Engineer: The target is a DUF4214 domain-containing protein from Campylobacter fetus: MITKSEVSELFIVLFGRPTEGEGNAYWVNESSANGWGMIETSKAILDLDITKSFLGETLNSNEAFVKHLFKNAVNLTEFTSDAQKAGLKYWVDLLDNGTVSKADLVGHFVNAAKDASNAGANQDLFNNKIALSDYVANTIAKLPLDGLTPDQQNALIQKTVDIINSVTSDSSSVESAKGKVDTLKE

The starting minibinder is: VRERMDEFLDSREYDSLEDAFLDLYDEFSDEVTVRDFREFFRERLSDPREYRLVQRLMSLYRWLRRPDQ

Predicted starting complex, target first:
Amino acid sequence: MITKSEVSELFIVLFGRPTEGEGNAYWVNESSANGWGMIETSKAILDLDITKSFLGETLNSNEAFVKHLFKNAVNLTEFTSDAQKAGLKYWVDLLDNGTVSKADLVGHFVNAAKDASNAGANQDLFNNKIALSDYVANTIAKLPLDGLTPDQQNALIQKTVDIINSVTSDSSSVESAKGKVDTLKE
Amino acid sequence: VRERMDEFLDSREYDSLEDAFLDLYDEFSDEVTVRDFREFFRERLSDPREYRLVQRLMSLYRWLRRPDQ
């Protein structure tokens, strides 16, 4: 029901992290088996205690949650302009008045970030993170990861997190980051 | 190692399968391969729905694990 790319969008927005091939494929298959779209898939992820523990303090208020999404998607941490403040307020109000759940909001947020009406540097950055995540997933999928311990897998994956954090709105940053991903095959 | 994992779970009480999974996975995270964890849970869990939850947790754990420092 959701695509490989949509799983990447969820992981980036919720966690600031790329996907790897096995985990990405799992969520594609799980969403297909259950007939889930983005909202239902987000809810299944958000319902888990491991997810709640990871999100931690960002779950303490609706504003903290929305700021978390902006930071992950487009590296926005300071809301100094009127446009930035209005964007933050728009999403926070939807949660505060009960119009949407957090899972609903994630789906709408991803759709807005991809919409052509929001074209610009922020969208370029988000798309570059998605492209890198797809590259990581394809590259890591070629490794026999299940012969590793959980600690060894986490160490490999933390390197991918460091790489995605180096991505900017500049398309050359994606090519440089892909080069770094290629070294993980060693 | 399987015997140690069985003893670890049998000696403890958990509110949920998720809590049991996280505790076990963290405890043996540097000595048991992911493949061996998968086989352990496949053999220990008779309910397909429980095993499916474990597969879901395994898919996320590698990305979301908090280091115990």
């Amino acid at each position: 029901m959701i695509t490989k790319s949509e799983v990447s969008e969820l992981f980036i927005v919720l966690f600031g992290r790329p996907t790897e091939g096995e985990g990405n494929a799992y969520w594609v298959n799980e969403s297909s088996a259950n007939g889930w779209g983005m909202i239902e898939t987000s809810k299944a992820i958000l319902d888990l205690d491991i997810t709640k523990s990871f999100l931690g303090e960002t779950l303490n208020s609706n504003e903290a949650f929305v700021k978390h999404l902006f930071k992950n998607a487009v590296n926005l941490t300071e809301f100094t302009s009127d446009a930035q403040k209005a964007g933050l307020k728009y999403w926070v109000d939807l949660l505060d008045n009960g119009t949407v759940s957090k899972a609903d909001l994630v789906g709408h947020f991803v759709n807005a970030a991809k919409d052509a009406s929001n074209a610009g540097a922020n969208q370029d950055l988000f798309n570059n993170k998605i492209a890198l995540s797809d590259y990581v997933a394809n590259t890591i999928a070629k490794l026999p990861l299940d012969g590793l311990t959980p600690d060894q897998q986490n160490a490999l994956i933390q390197k991918t997190v460091d790489i995605i954090n180096s991505v900017t709105s500049d398309s050359s940053s994606v090519e440089s980051a892909k080069g770094k991903v290629d070294t993980l095959k060693e | 190692v399987r015997e140690r994992m069985d003893e670890f779970l049998d000696s403890r009480e958990y509110d949920s399968l998720e809590d049991a999974f996280l505790d076990l996975y963290d405890e043996f995270s540097d000595e048991v391969t992911v493949r061996d964890f998968r086989e352990f849970f496949r053999e220990r869990l008779s309910d397909p729905r429980e095993y499916r939850l474990v597969q879901r947790l395994m898919s996320l754990y590698r990305w979301l694990r908090r280091p115990d420092q």

Analyst: Every structure and outcome here is a computed prediction, with no laboratory measurement behind it.

Engineer: What does Ser29Thr+Leu53Lys do? The binder's loop residue Ser29 meets target Thr149, Pro150 and Asp151, while Leu53 grazes target Leu48.

Analyst: Predicted affinity decreases. Thr29 holds Asp151 but loses Thr149 and Pro150, and Lys53 finds no stable partner. A branched side chain may fit this loop poorly.

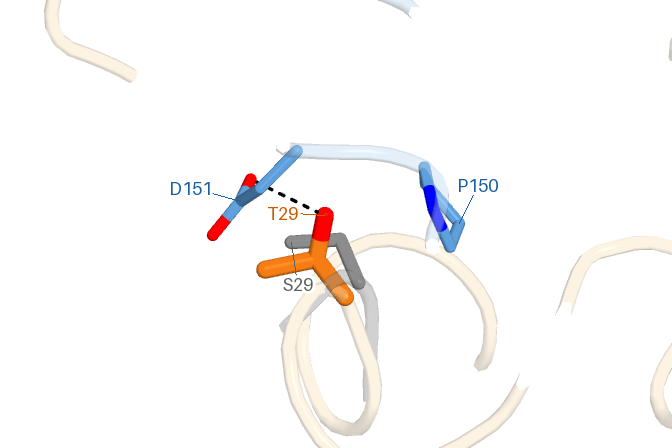
Binder Ser29Thr beside target Pro150 and Asp151, with the old side chain gray, the new one orange and target residues blue. Dashes in these pictures mark polar contacts in a single prediction; some don't hold up in repeat predictions, and the text doesn't count them.

Engineer: And Asp30Trp+Thr33Ser? In the same loop, Asp30 lies against target Asp151, and Thr33 against target Gly147 and Leu148.

Analyst: The variant scores far below the parent sequence. Trp30 takes up target Pro150, which binder Tyr25 and Ser29 lose, and Ser33 shifts to target Asp146. The bulky ring may displace its neighbors.

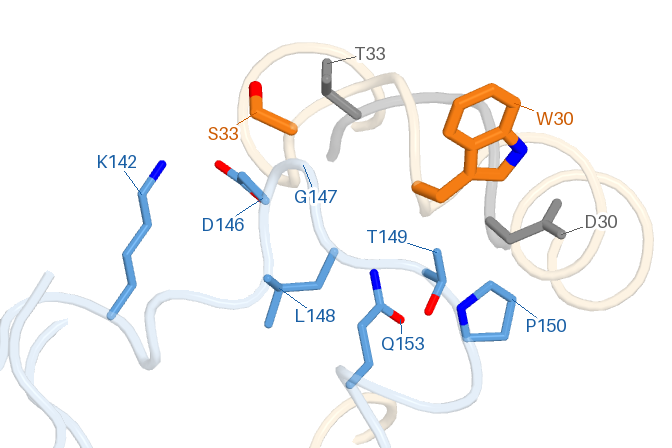
Asp30Trp+Thr33Ser near target Asp146, Gly147, Leu148 and Pro150.

Engineer: What about Ser29Arg+Arg52Lys? Ser29 hydrogen-bonds to target Thr149 and Asp151, and Arg52 only brushes target Tyr26 and Glu30.

Analyst: It is predicted to be severely damaging. No reliable binding arrangement emerges, so crowding by arginine is only a guess.

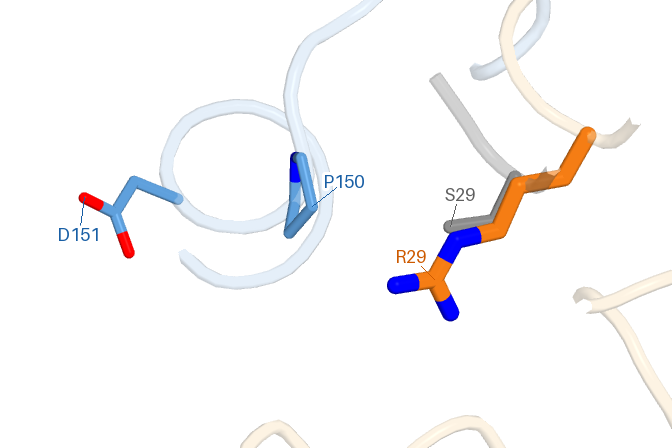
Ser29Arg with target Pro150 and Asp151.

Engineer: Take Ser29Glu+Val34Arg+Leu60Ala. Ser29 bonds to target Asp151, Val34's backbone pairs with target Asp146 and Leu148, and Leu60 rests on target Phe11 and Trp27.

Analyst: Predicted affinity decreases sharply, and the binder's placement becomes uncertain. Glutamate could repel Asp151, while alanine offers the aromatic rings little to cover.

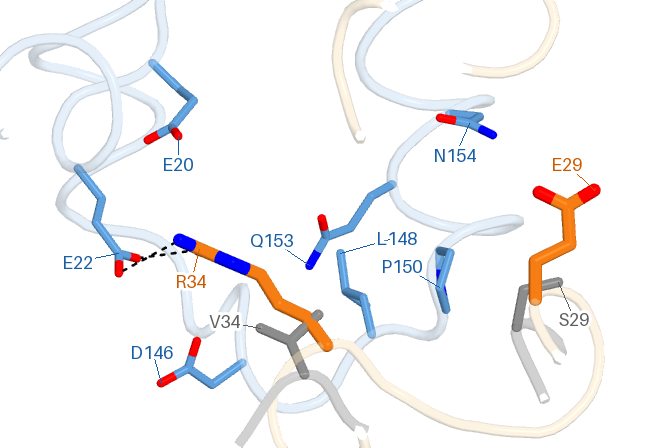
Val34Arg and Ser29Glu near target Asp146, Leu148 and Pro150.

Engineer: How does Ser29Val+Arg38His+Leu64Met fare? Ser29 adjoins target Pro150, Arg38 forms salt bridges with target Glu22 and Asp146, and Leu64 touches target Phe15, Ile50 and Phe54.

Analyst: It scores far below the parent sequence, with no dependable complex to inspect. Mostly neutral histidine probably cannot sustain those salt bridges, and valine branches like threonine.

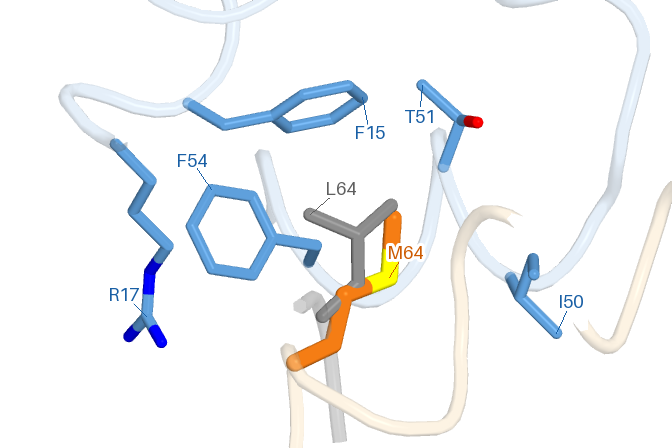
Leu64Met among target Phe15, Ile50 and Phe54.

Engineer: And Ser29Ala+Val34Leu+Gln55Leu? Ser29's hydroxyl bonds to target Asp151, Val34 contacts target Asp146, Pro150 and Gln153, and Gln55 skims target Tyr26.

Analyst: This variant is predicted to bind much more weakly. Ala29 keeps its backbone bonds without the hydroxyl, Leu34 loses Gln153, and Leu55 stays peripheral. Binder Arg35 also loses its salt bridge to Asp146. These modest shifts don't readily explain such a drop.

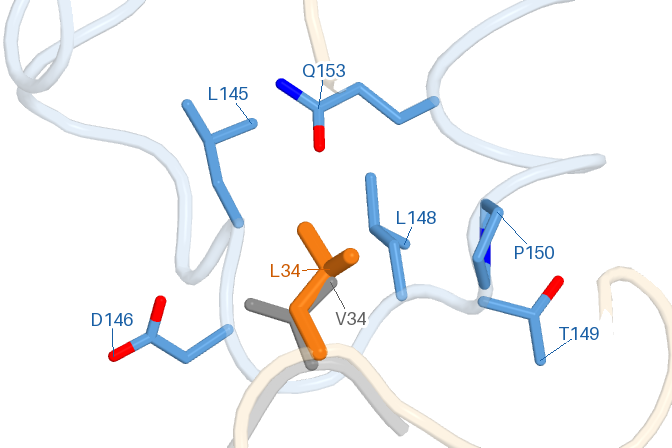
Val34Leu near target Asp146, Pro150 and Gln153.

Engineer: What of Arg38Leu+Arg56Pro+Tyr61His+Arg65Asn? The arginines pair with target acids: Arg38 with Glu22 and Asp146, Arg56 with Glu30, and Arg65 with Asp151. Tyr61 touches target Ile50 and Pro150.

Analyst: The combination is predicted to be highly damaging and yields no trustworthy docking. It strips positive charge from opposite an acidic surface, and proline probably disrupts the binder's fourth helix.

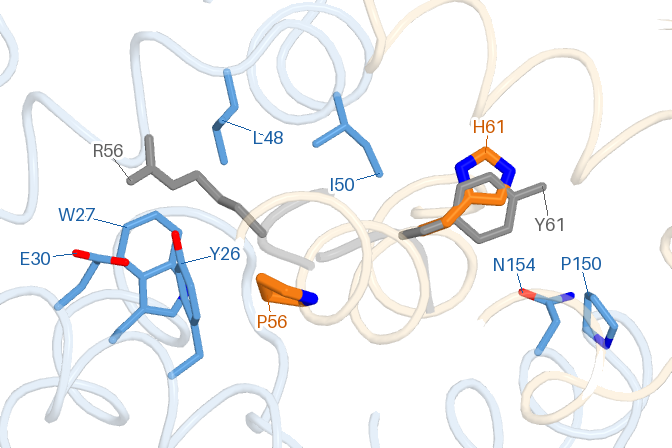
Arg56Pro and Tyr61His with target Tyr26, Trp27, Glu30, Ile50 and Pro150.

Engineer: Consider Tyr25Phe+Arg62Leu. Tyr25 leans on target Pro150, while Arg62 bridges target Glu20 and Glu22 and hydrogen-bonds to Gln153.

Analyst: Predicted affinity decreases. Phe25 keeps Pro150, but Leu62 trades those polar links for Pro150 contact and a backbone bond to target Asn154. A greasy side chain likely suits the acidic patch poorly.

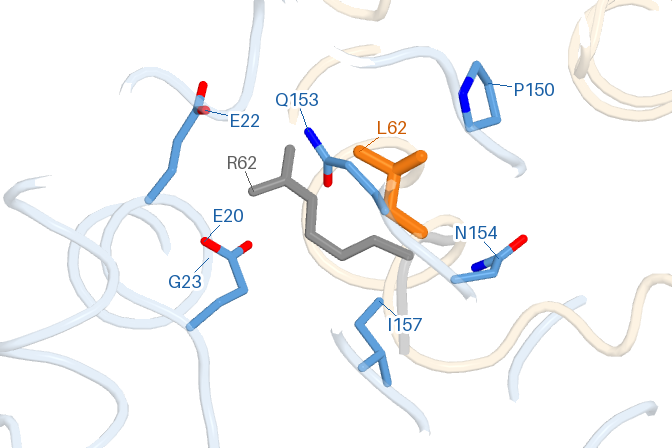
Arg62Leu near target Glu20, Glu22, Pro150 and Gln153.

Engineer: And Glu18Ile+Glu31Asn+Arg62Ile+Arg66Lys? Glu18 bonds to the backbone of target Asp49 and Ile50, and Arg62 pairs with target Glu20 and Glu22. Glu31 and Arg66 hardly reach target Thr149 and Ser53, respectively.

Analyst: It scores far below the parent sequence. Ile18 disengages, Ile62 loses the salt bridges, and Asn31 stays marginal. Lys66 gains target Phe54, apparently too little to offset the lost polar anchors.

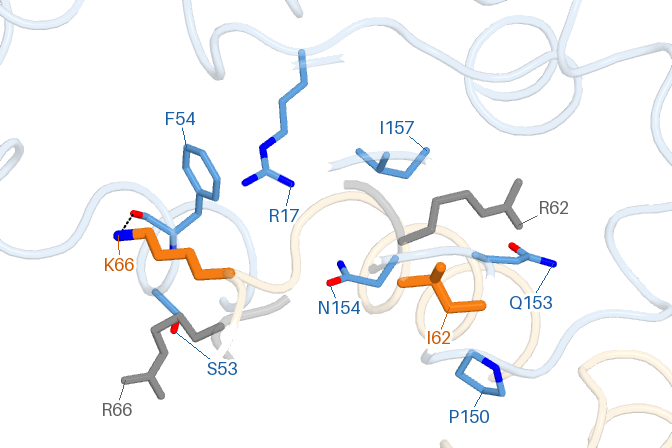
Arg62Ile and Arg66Lys with target Phe54, Gln153 and Asn154.

Engineer: What happens with Arg62Ser+Trp63Ile+Arg66Gln? Arg62 pairs with target Glu20 and Glu22, Trp63 touches target Phe11, Arg17 through Glu20, and Ile157, and Arg66 grazes target Ser53.

Analyst: The variant is predicted to be advantageous and becomes the parent sequence. Ser62 hydrogen-bonds to Glu20, Ile63 keeps tryptophan's contacts except Pro18, and Gln66 meets target Phe54. Smaller side chains may seat the helix better, though no replacement is isolated.

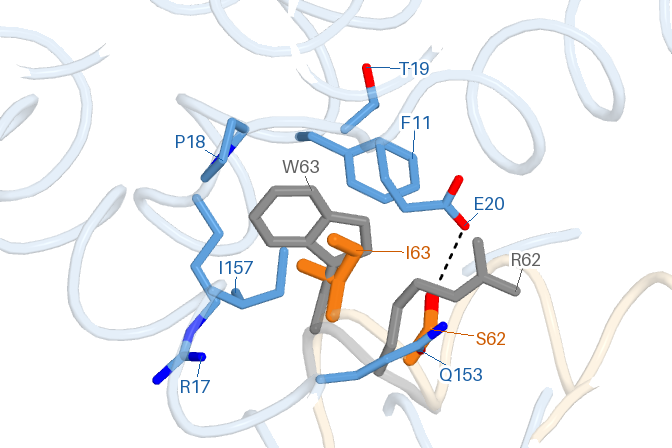
Trp63Ile and Arg62Ser near target Phe11, Arg17, Glu20 and Ile157.

Engineer: How about Tyr25Thr+Arg35Leu+Tyr61Phe? Tyr25 touches target Pro150, Arg35 forms a salt bridge with target Asp146, and Tyr61 touches target Ile50.

Analyst: Predicted affinity decreases steeply, and the binder has no convincing position. Losing the ring beside Pro150 or placing leucine beside an acid could each contribute.

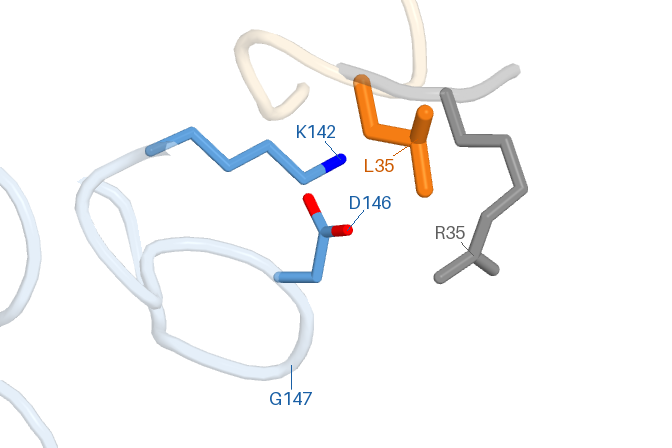
Arg35Leu with target Lys142, Asp146 and Gly147.

Engineer: And Asp30Asn+Ile63Glu? Asp30 sits near the like-charged target Asp151, and Ile63 contacts target Phe11, Arg17, Thr19, Glu20 and Ile157.

Analyst: They are predicted to be tolerated, scoring about level with the parent sequence, which stays. Asn30 touches Asp151 without repulsion. Glu63 keeps Phe11, Ile157 and the backbone bond to Arg17, but brings negative charge near Glu20. The effects may cancel.

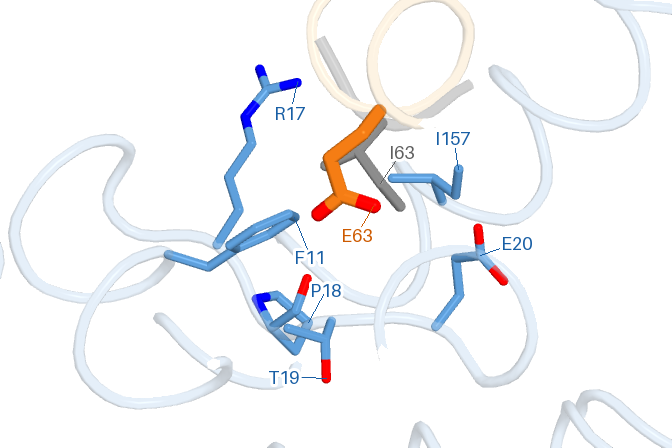
Ile63Glu beside target Phe11, Arg17, Glu20 and Ile157.

Engineer: What does Glu18Asn+Leu57Asn do? Glu18 bonds to the backbone of target Asp49 and Ile50, and Leu57 lies against target Leu48.

Analyst: The binder is predicted to bind more weakly. Asn18 bonds only to Asp49, while Asn57 touches Leu48 and bonds to Ile50's backbone. Asparagine may be too short at 18 or too polar at 57.

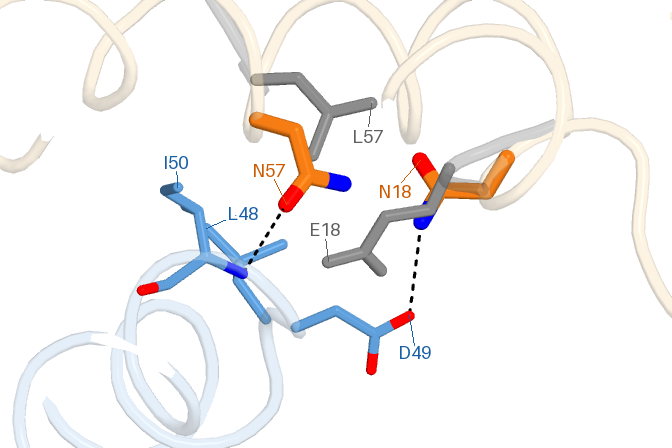
Glu18Asn and Leu57Asn with target Leu48, Asp49 and Ile50.

Engineer: Take Ser29Ala+Arg38Lys+Leu60Val+Ser62Arg. On the target, Ser29 bonds to Thr149 and Asp151, Arg38 pairs with Glu22 and Asp146, Leu60 contacts Phe11, Trp27, Ile45, Leu48 and Ile50, and Ser62 bonds to Glu20.

Analyst: Predicted affinity increases, so all four are carried forward. Ala29 keeps its backbone bonds and Lys38 its salt bridges. Val60 exchanges Phe11 and Ile45 for target Phe15, and Arg62 again bridges Glu20 and Glu22. The restored charge plausibly helps. Since Ser29Ala also appears in a much lower-scoring variant, its accompanying replacements seem to matter.

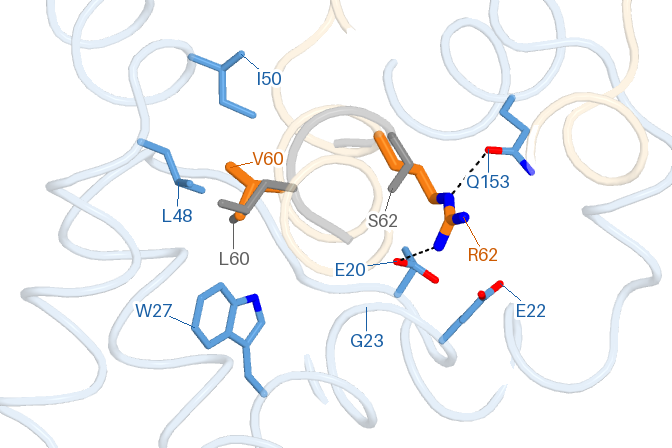
Leu60Val and Ser62Arg near target Glu20, Glu22, Trp27, Leu48 and Ile50.

Engineer: And Arg52Glu+Tyr61Asn? Arg52 now forms a salt bridge with target Glu30, and Tyr61 rests against target Ile50.

Analyst: This scores below the parent sequence. Asn61 still reaches Ile50, but Glu52 turns attraction into likely repulsion from Glu30.

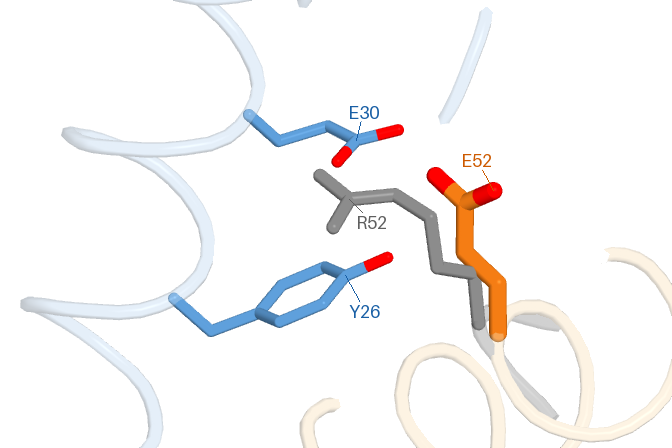
Arg52Glu with target Tyr26 and Glu30.

Engineer: What about Val32Ala+Arg65Tyr? Val32 skims target Thr149 and Pro150, while Arg65 pairs with target Asp151 and hydrogen-bonds to Asn154.

Analyst: The variant is predicted to bind more tightly and becomes the parent sequence. Ala32 stays peripheral. Tyr65 lies along Pro150, Asp151 and Asn154, hydrogen-bonding to Asp151, and binder Arg62 gains a salt bridge to target Asp146. A ring with a polar tip may suit this mixed surface, though Ala32 could contribute.

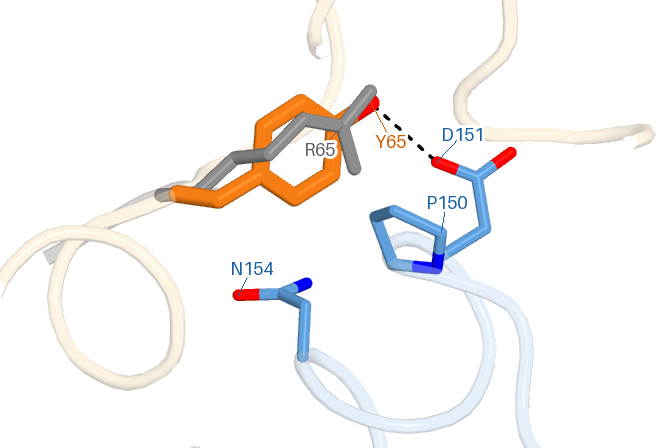
Arg65Tyr beside target Pro150, Asp151 and Asn154.

Engineer: And Leu64Phe+Tyr65Met? Leu64 contacts target Phe15 and Phe54, and Tyr65 covers target Pro150, Asp151 and Asn154.

Analyst: They are predicted to be strongly damaging. Phe64 keeps leucine's partners, but Met65 leaves tyrosine's site, and binder Val60 loses target Phe15 and Trp27. The missing tyrosine or crowding by phenylalanine may be responsible.

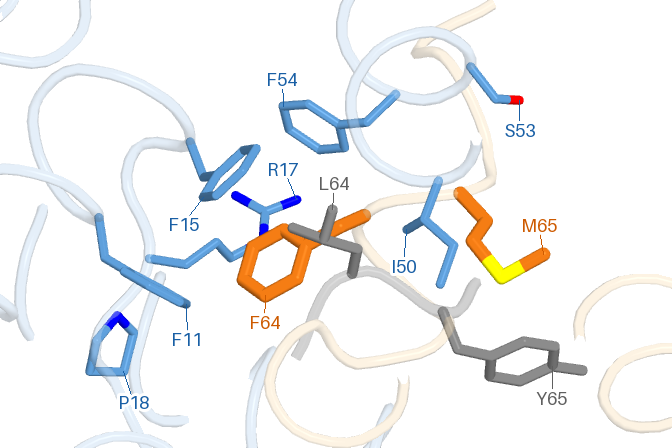
Leu64Phe and Tyr65Met near target Phe15, Ile50 and Phe54.

Engineer: Which design comes out best overall?

Analyst: The one carrying Ser29Ala+Val32Ala+Arg38Lys+Leu60Val+Trp63Ile+Arg65Tyr+Arg66Gln. It scores far above the start, with a confidently predicted interface: VRERMDEFLDSREYDSLEDAFLDLYDEFADEATVRDFKEFFRERLSDPREYRLVQRLMSVYRILYQPDQ

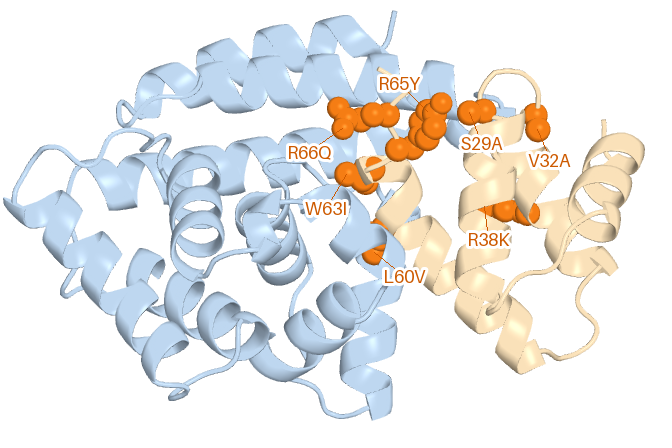
The whole final complex, with the target pale blue, the binder pale orange and side chains that differ from the start as orange spheres.

Engineer: What does this target want from a binder?

Analyst: The replacements come in groups, so single-position preferences are inferences. The predictions favor a helix with aliphatic side chains at binder positions 57, 60, 63 and 64, facing target Phe11, Phe15, Trp27, Ile50 and Phe54, although 63 appears flexible. Around it, they favor positive charge at 38 and 62 for target Glu20, Glu22 and Asp146, and at 52 and 56 for Glu30.

Along the target stretch from Asp146 to Asn154, they favor backbone hydrogen bonds from binder positions 29, 34 and 35, a small residue at 29, and tyrosine at 65. Binder Glu18 supplies an anchor on the backbone of target Asp49 and Ile50.

They disfavor branched or bulky residues at 29, tryptophan at 30, greasy residues at 62, an acid facing target Glu30, and proline within the binding helix.